The target is the hydrogenase maturation factor HypA from a Planctomycetota bacterium: MHEFSICRALVDAIVAEMKRVEAPRPFRLVEARVVVGSMRRIVPDILQTAYKIMTKDTPAAGSSLRIIKAPTIVKCGKCGWTGEIEDVFFRCRNCGDTAVELTGGMELYLDNLKIESDEQS

The starting binder is a nanobody: DVQLQASGGGSVQAGGSLRLSCVASQNIYSLVWIGWYRQVPGSQRERVALIQFDKPYYAGSVEGRFTISRDNAKNSIYLQMNNLKPEDSAVYYCRARRGGNYWGQGTQVTVSS

Modelled complex:
């Protein structure tokens, strides 16, 4: 599954970042914020389901996933226009030409981790 | 589910040493943290030592005397307790954190004057 492959990569990155956290007290992960480009064509509900399954037996268990979609950005080869387009209509909004180069929309990265102290008695 | 089995308790004279062991049923790297709590009758369980990834955390009353460590190949953690005092007498529990909390059965430590 496309979403499950993406989720495996994200969970690995999240755990790696948790290991780098310098904290004065033990902590837990509350939320991971990830940026996903619109051209990745993910189904958010499927990615959320994959996250719950794939974090279950990891240090990220019990945390939530916040998905931020990044827009599709193109540069027109004909007129030089740069801007946001809709995912399904891959053409310049200034001149209508289809010779456009994707310059945004394929992002996949961990943006932020929200942590809190976890010293429950 | 994480199952934990603690062992190594016993009776010693003040100033003596004991080593507690806790074996986890799951890979320790999958845990948020793991460690030791202790309880005297009539009191709340109190934190003794935790390890999160490679960083240990100690209660002030045991710092310098107790050392927590782990052996990932054996899915185990240890508590080396040196220079024991009568106030260290308690039932010691292993505790693991992953989403929820998991407790092992206690092991009695008794330190006599």
């Amino acid at each position: 599954m496309h979403e499950f492959s993406i989720c495996r990569a994200l969970v690995d990155a999240i755990v790696a970042e948790m290991k780098r956290v310098e904290a004065p007290r033990p902590f837990r992960l509350v939320e991971a914020r990830v940026v996903v480009g619109s051209m990745r064509r993910i189904v958010p509900d499927i990615l959320q389901t994959a996250y719950k399954i794939m974090t279950k037996d990891t240090p990220a268990a019990g945390s939530s996933l916040r998905i931020i979609k990044a827009p599709t950005i193109v540069k027109c080869g004909k007129c030089g226009w740069t801007g946001e387009i809709e995912d399904v209509f891959f053409r310049c909004r200034n001149c209508g030409d289809t010779a456009v180069e994707l310059t945004g929309g394929m992002e996949l990265y961990l943006d932020n981790l929200k942590i809190e102290s976890d010293e429950q008695s | 589910d994480v199952q934990l089995q603690a062992s190594g308790g016993g009776s010693v004279q003040a100033g003596g040493s004991l080593r507690l062991s806790c074996v986890a049923s799951q890979n320790i790297y999958s845990l948020v943290w793991i460690g030791w709590y202790r309880q005297v009758p009539g009191s709340q369980r109190e934190r003794v030592a935790l390890i999160q990834f490679d960083k240990p955390y100690y209660a002030g009353s045991v710092e310098g005397r107790f050392t927590i460590s782990r052996d990932n190949a054996k899915n185990s953690i240890y508590l080396q307790m040196n220079n024991l005092k009568p106030e260290d007498s308690a039932v010691y529990y292993c505790r693991a954190r992953r989403g929820g909390n998991y407790w092992g059965q206690g092991t009695q430590v008794t330190v006599s004057s």

The site centres on the target's A23 to P26 loop and the strand residues F27 and R28, with M18 and K19 on a nearby helix. It also takes in a patch from K56 to G62, and D118, Q120 and S121 at the end of the chain. Residues are numbered sequentially along each chain, without an antibody numbering scheme. All structures and binding effects here are computed rather than measured, so they may be mistaken.

## Candidate 1: position 57

Swapping Y to K at position 57 is predicted to be strongly unfavorable for binding. The binder's tyrosine, in CDR2, hydrogen-bonds to the backbone of target A23 and lies against P24, R25 and P26. With lysine, no reliable binding arrangement emerges. Aromatic rings stack well on prolines, and a flexible chain is probably a poor substitute.

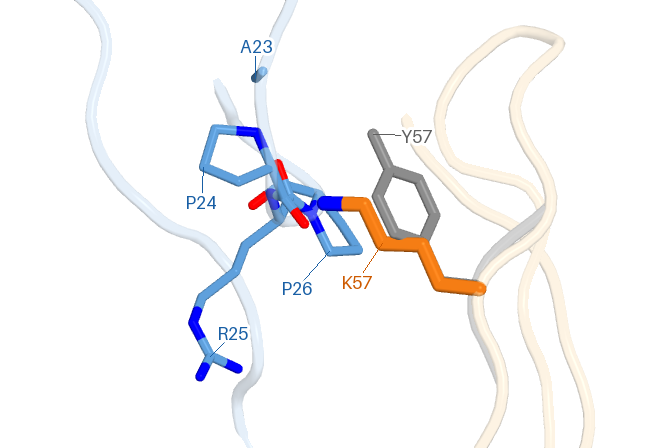
Y to K at position 57, with the old side chain in gray, the new one in orange and target residues A23 to P26 in blue. Each close-up shows one of several predicted models, with close polar atoms joined by dashes; the description keeps to bonds found in a majority of the models.

## Candidate 2: position 50

Swap in A for L at position 50 and the nanobody ends up a much weaker binder in the model. This CDR2 leucine rests on target P26, while the alanine version has no convincing placement. A methyl group is likely too short to cover the proline.

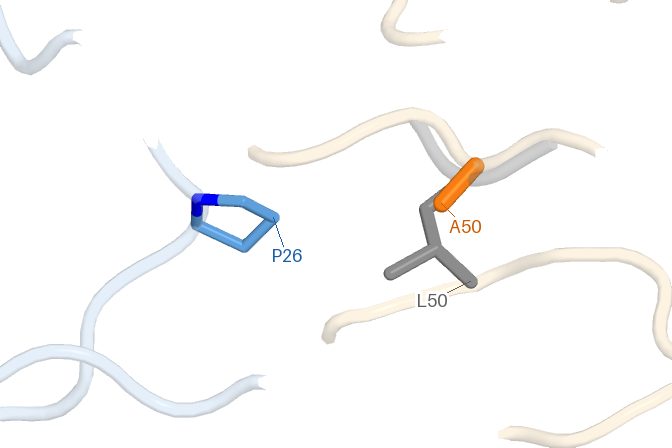
L to A at position 50, beside target P26.

## Candidate 3: position 52

With Q to K applied at position 52, predicted binding is sharply reduced. The CDR2 glutamine touches target F27 and hydrogen-bonds to its backbone. The lysine variant cannot be placed with any certainty, perhaps because a charged tip cannot both donate and accept hydrogen bonds as an amide does.

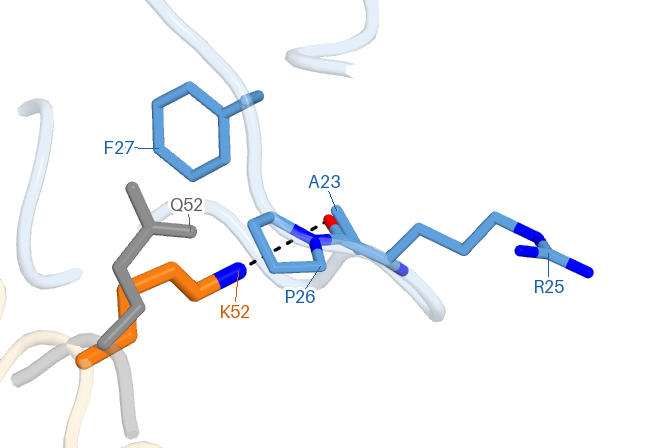
Q to K at position 52, with target A23, R25, P26 and F27.

## Candidate 4: position 57

Modelled engagement of the target wanes steeply with Y to R at position 57. Tyrosine's contacts along the target's A23 to P26 loop give way to an uncertain complex. Arginine has a flat end and can donate hydrogen bonds, but apparently that does not replace the ring. It also brings positive charge toward target R25.

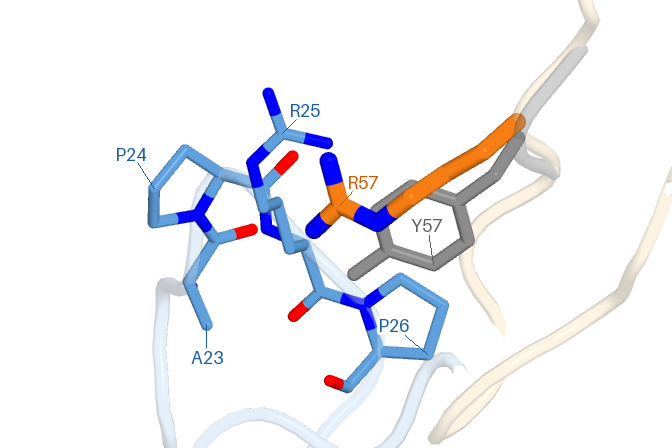
Y to R at position 57, next to target A23 to P26.

## Candidate 5: position 30

Basically, S to I at position 30 pushes predicted binding far downward. The CDR1 serine only grazes target D57, T58 and P59, yet isoleucine leaves the binder without a dependable fit. Such light contacts explain little, though a branched, oily group may crowd this edge.

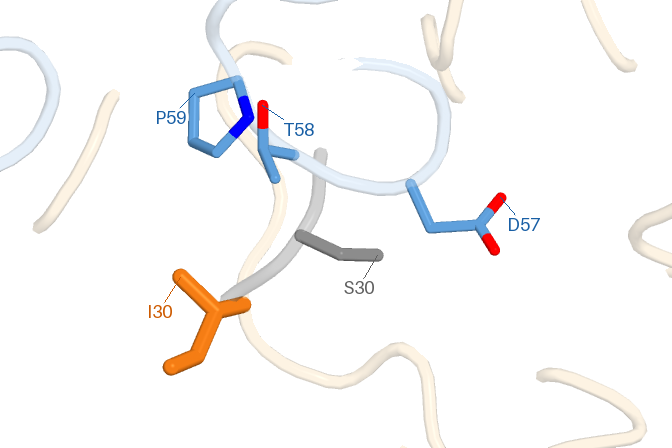
S to I at position 30, near target D57, T58 and P59.

## Candidate 6: position 97

The binder is altered by R to I at position 97, and its computed grip loosens greatly. The CDR3 arginine forms a salt bridge with target D118 while sitting close to the like-charged R28. Isoleucine removes both attraction and repulsion, and no clear binding mode remains. The salt bridge seems to be worth more than the repulsion costs.

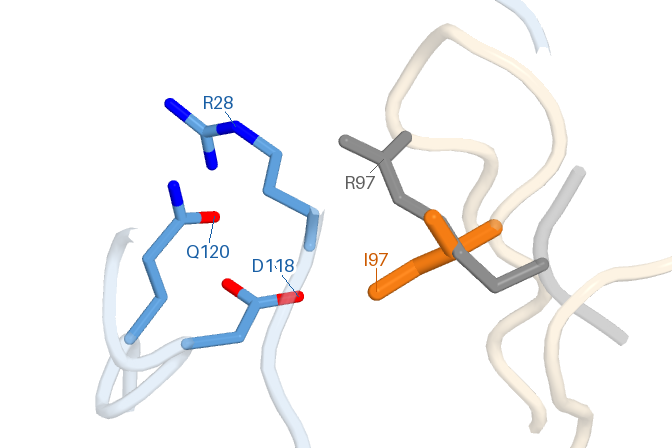
R to I at position 97, with target R28, D118 and Q120.

## Candidate 7: position 57

Y to L at position 57 comes out as highly unfavorable in the prediction. Leucine is uncharged and hydrophobic, but the model finds no trustworthy fit for it either. Added charge therefore cannot be the whole story here. Covering target P24 to P26 and bonding to A23 seem to call for tyrosine's ring and hydroxyl.

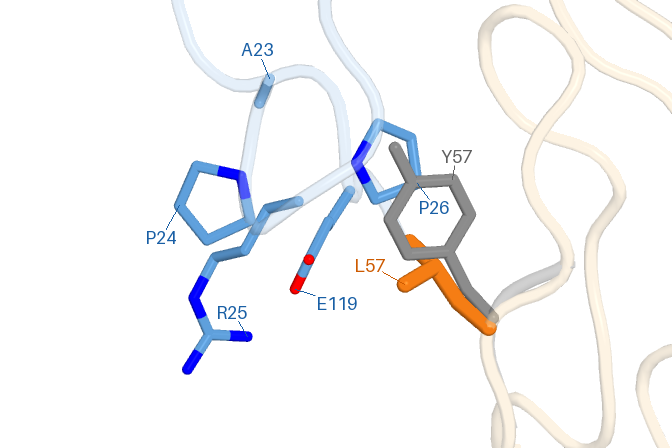
Y to L at position 57, with target A23 to P26 and E119.

## Candidate 8: position 31

Swap in F for L at position 31 and the result is a stronger predicted binder. Both side chains at this CDR1 position merely brush target P59, while binder R95 gains a contact with target S121. The local contacts don't explain the gain, so the ring may help by shaping its own loop. F31 is carried forward.

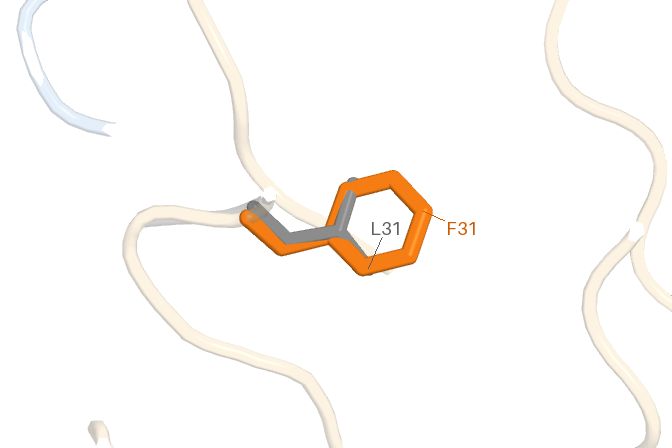
L to F at position 31, with no target residue close enough to draw.

## Candidate 9: position 50

With L to R at position 50, binding is expected to fall well below that of the best design so far. Leucine's contact with target P26 gives way to a complex the model cannot pin down. Arginine has the reach alanine lacks, but a long, charged group probably suits this nonpolar spot poorly.

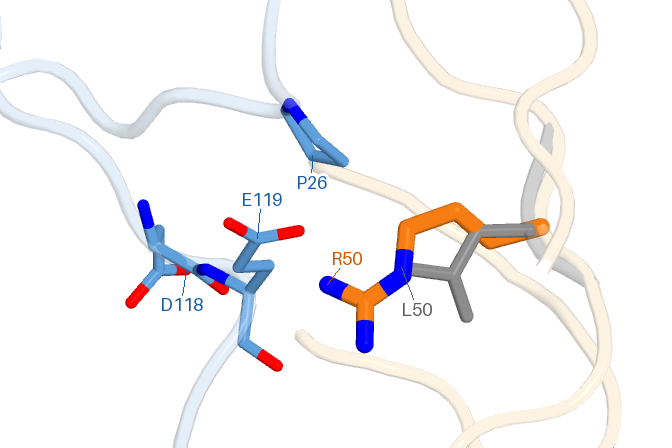
L to R at position 50, with target P26, D118 and E119.

## Candidate 10: position 33

Predicted engagement drops heavily for the variant with W to K at position 33. The CDR1 tryptophan hydrogen-bonds to both the side chain and backbone of target D118. Lysine could in principle pair with that acid, yet no credible arrangement appears. The rigid, bulky ring may matter as much as the hydrogen bonding.

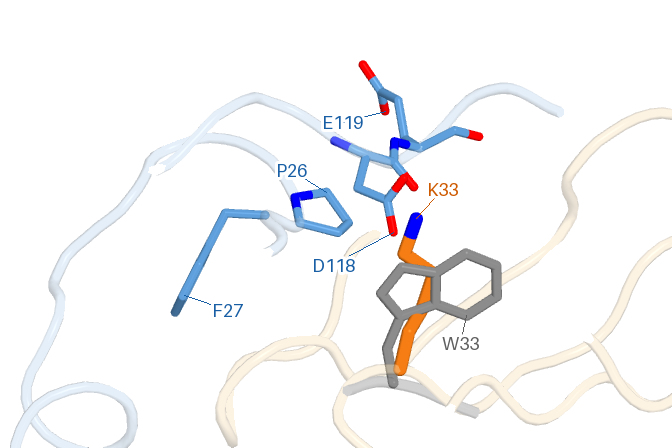
W to K at position 33, with target P26, F27, D118 and E119.

## Candidate 11: position 31

Changing F to W at position 31 pushes computed binding a long way down. Phenylalanine skims target P59, whereas tryptophan makes no lasting contact and the binder repositions. Binder V32 leaves target R28 and binder W33 loses its hydrogen bonds to D118, although binder R47 picks up that residue's backbone. The larger ring plausibly disturbs its CDR1 neighbours.

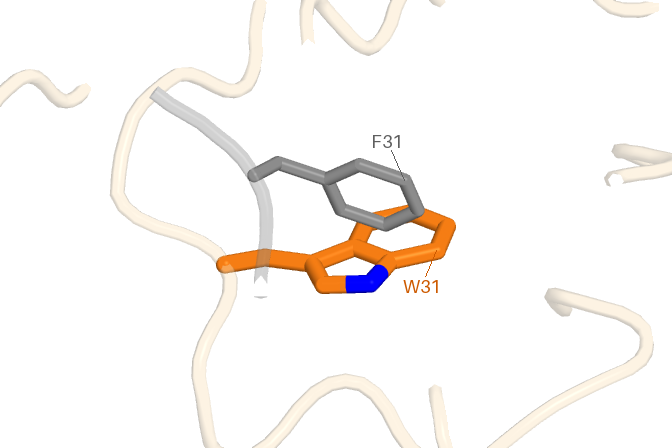
F to W at position 31, with no target residue within drawing range.

## Candidate 12: position 101

The binder is altered by N to G at position 101, and its predicted grip stays about as it was. The CDR3 asparagine only just reaches target S121, and glycine has no consistent contact. Elsewhere, binder R98 picks up target A61. The side chain seems to contribute little in this design, and the swap is not kept.

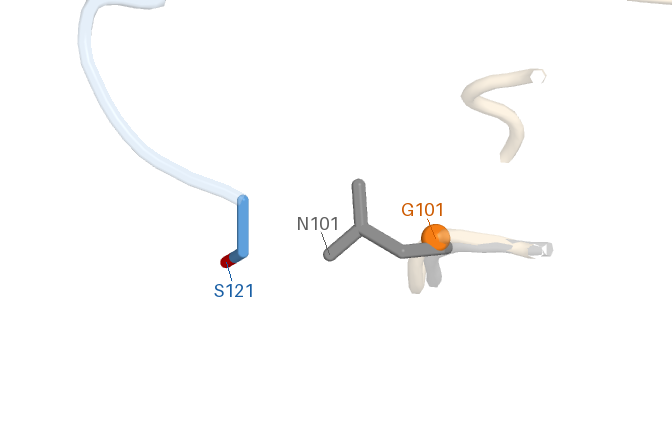
N to G at position 101, beside target S121.

## Candidate 13: position 50

L to M at position 50 is modelled as very unfavorable. Methionine fails to hold leucine's contact with target P26, and the binder sits differently. Its V32 loses target R28, while its W33 and K55 lose their bonds to the backbones of D118 and A23. Taken with alanine and arginine, this suggests that leucine's branched shape matters as well as its hydrophobicity.

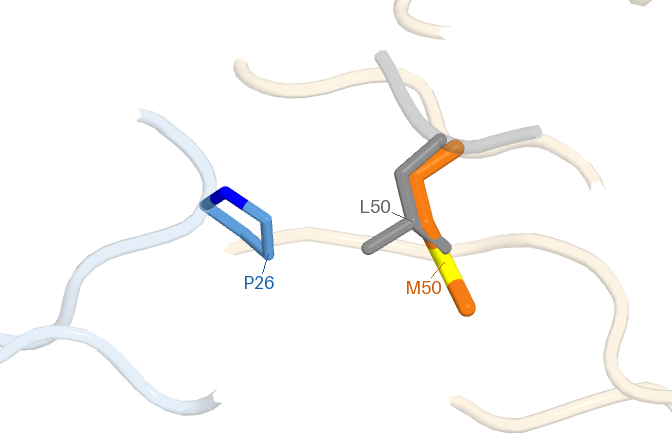
L to M at position 50, next to target P26.

## Candidate 14: position 98

Put V in place of R at position 98 and the model gives a far weaker binder. The CDR3 arginine lies along target D57 and T58 and forms a salt bridge with the aspartate. With valine the docking becomes unreliable, presumably because it has neither the reach nor the charge.

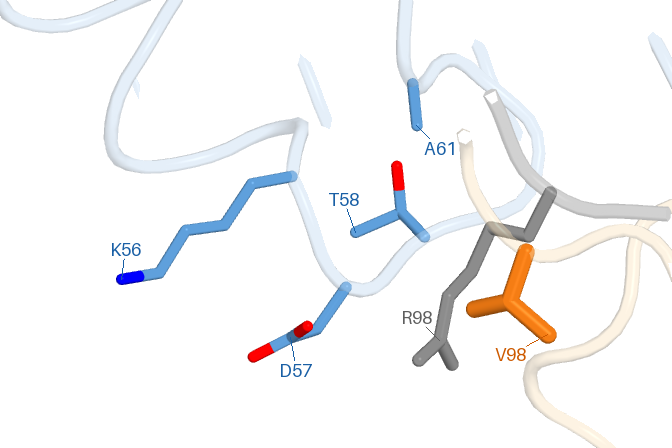
R to V at position 98, with target K56, D57, T58 and A61.

## Candidate 15: position 31

With F to S applied at position 31, predicted binding is greatly reduced. Phenylalanine hardly meets target P59, yet serine leaves no well-defined complex. Since phenylalanine also outperforms leucine and tryptophan, CDR1 may need a hydrophobic group of just this size to hold its shape.

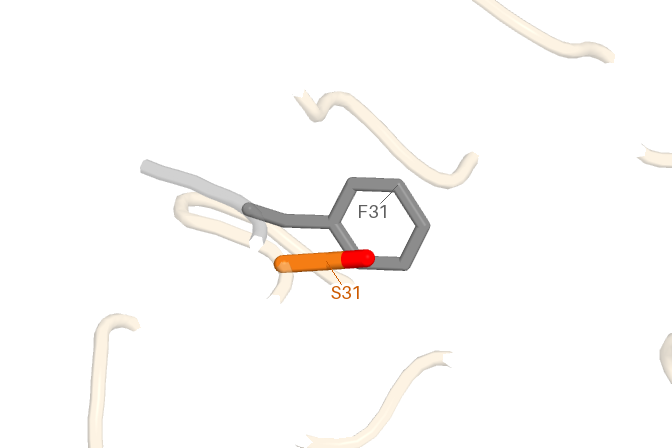
F to S at position 31, with no target residue near enough to show.

## Candidate 16: position 32

Modelled engagement intensifies with V to M at position 32. The CDR1 valine touches target R28 and P59, and methionine keeps both while reaching M18, F27 and L29. Next door, binder W33 trades its bond to the backbone of target D118 for close packing against that residue. The longer chain appears to fill a largely hydrophobic space, and M32 joins F31 in the best design so far.

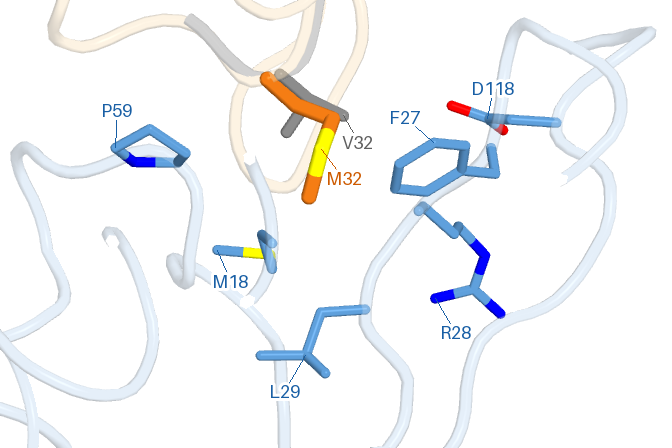
V to M at position 32, with target M18, F27, R28, L29, P59 and D118.

## Candidate 17: position 99

Basically, G to N at position 99 pushes predicted binding upward. Both residues at this CDR3 position only skirt target A61 and G62, so the effect looks indirect, perhaps through a less flexible loop. Binder R95 bonds to the backbone of target Q120, binder R98 meets A61, and binder W33 shifts its packing from D118 to S121. Although binder M32 gives up target M18 and L29, N99 is carried forward.

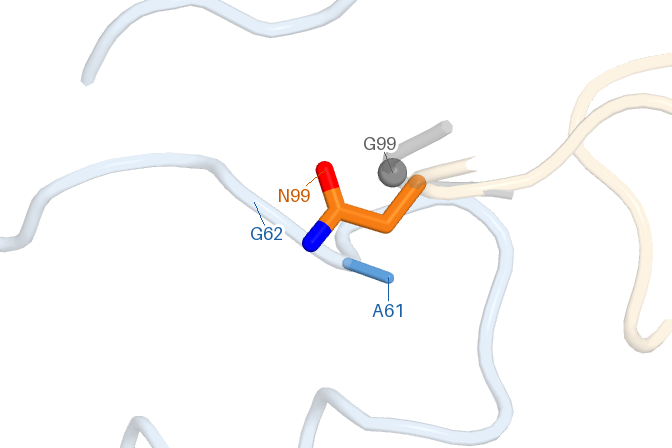
G to N at position 99, near target A61 and G62.

## Candidate 18: position 101

Changing N to T at position 101 loosens the computed grip considerably. In the best design so far, this asparagine now hydrogen-bonds to target Q120. Threonine instead bonds to the backbone of S121, and the binder moves. Its Y37 gains target E119, but its M32 loses R28 and its Q52 no longer lies against F27. Glycine was tolerated in an earlier design, so the cause may be threonine's branching or the newly important Q120 bond.

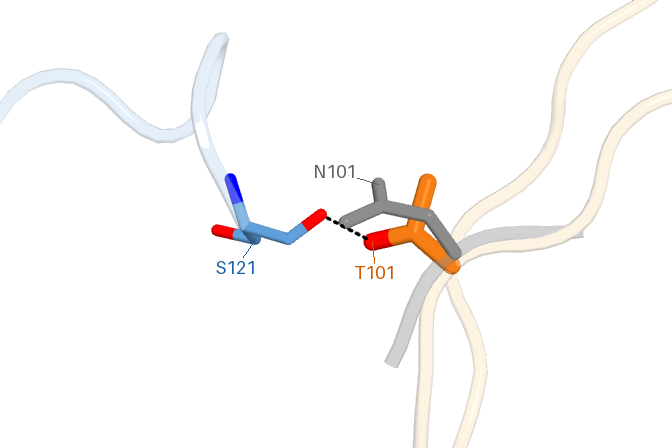
N to T at position 101, beside target S121.

## Candidate 19: position 57

Y to N at position 57 is predicted to be deeply unfavorable. Where tyrosine spans target A23 to P26, asparagine only glances off R25. Binder Q52 and K55 settle against that arginine, but K55 loses its bond to target A23 and binder N101 its bond to Q120. A small polar group apparently cannot cover this loop.

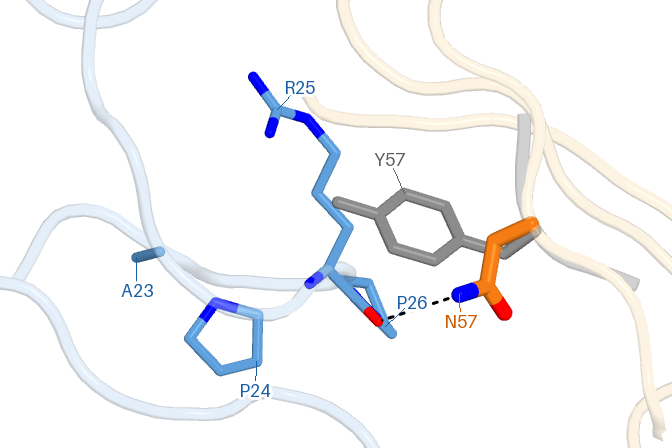
Y to N at position 57, with target A23 to P26.

## What this target wants

The best design overall is candidate 17, which combines L to F at position 31, V to M at position 32 and G to N at position 99. It is predicted to bind far better than the start, with moderate confidence in the modelled interface.

Its sequence is: DVQLQASGGGSVQAGGSLRLSCVASQNIYSFMWIGWYRQVPGSQRERVALIQFDKPYYAGSVEGRFTISRDNAKNSIYLQMNNLKPEDSAVYYCRARRNGNYWGQGTQVTVSS

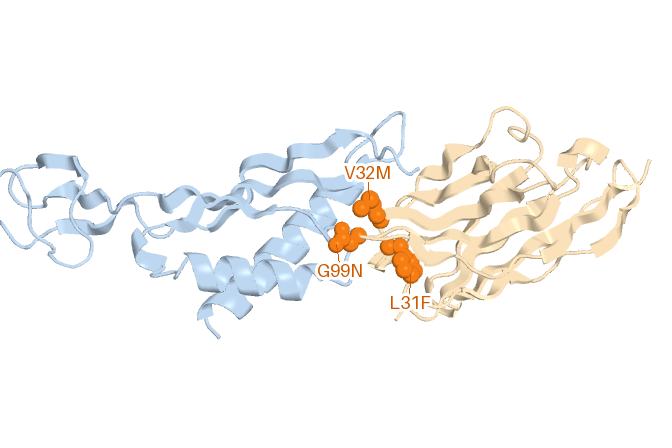
The whole final complex, with the target in pale blue, the binder in pale orange and the side chains that differ from the start as orange spheres.

The predictions favor an intact CDR2 against the target's proline-rich loop: tyrosine at 57 across A23 to P26, branched leucine at 50 on P26, and glutamine at 52 bonding to the F27 backbone. Binder F53 and K55 also contribute contacts, though neither was varied. For the target's acids, the predictions favor arginine at 98 opposite D57, and arginine at 97 with tryptophan at 33 opposite D118.

The computed gains come from phenylalanine at 31, methionine at 32 against target R28, and asparagine at 99, with the first and last seemingly acting through loop shape. The predictions argue against replacing the Y57 ring, reshaping L50, putting lysine at 33 or 52, or trading the salt-bridging arginines for hydrophobic residues. Even the binder's edges need care, since isoleucine at 30, tryptophan or serine at 31 and threonine at 101 all carry large predicted costs.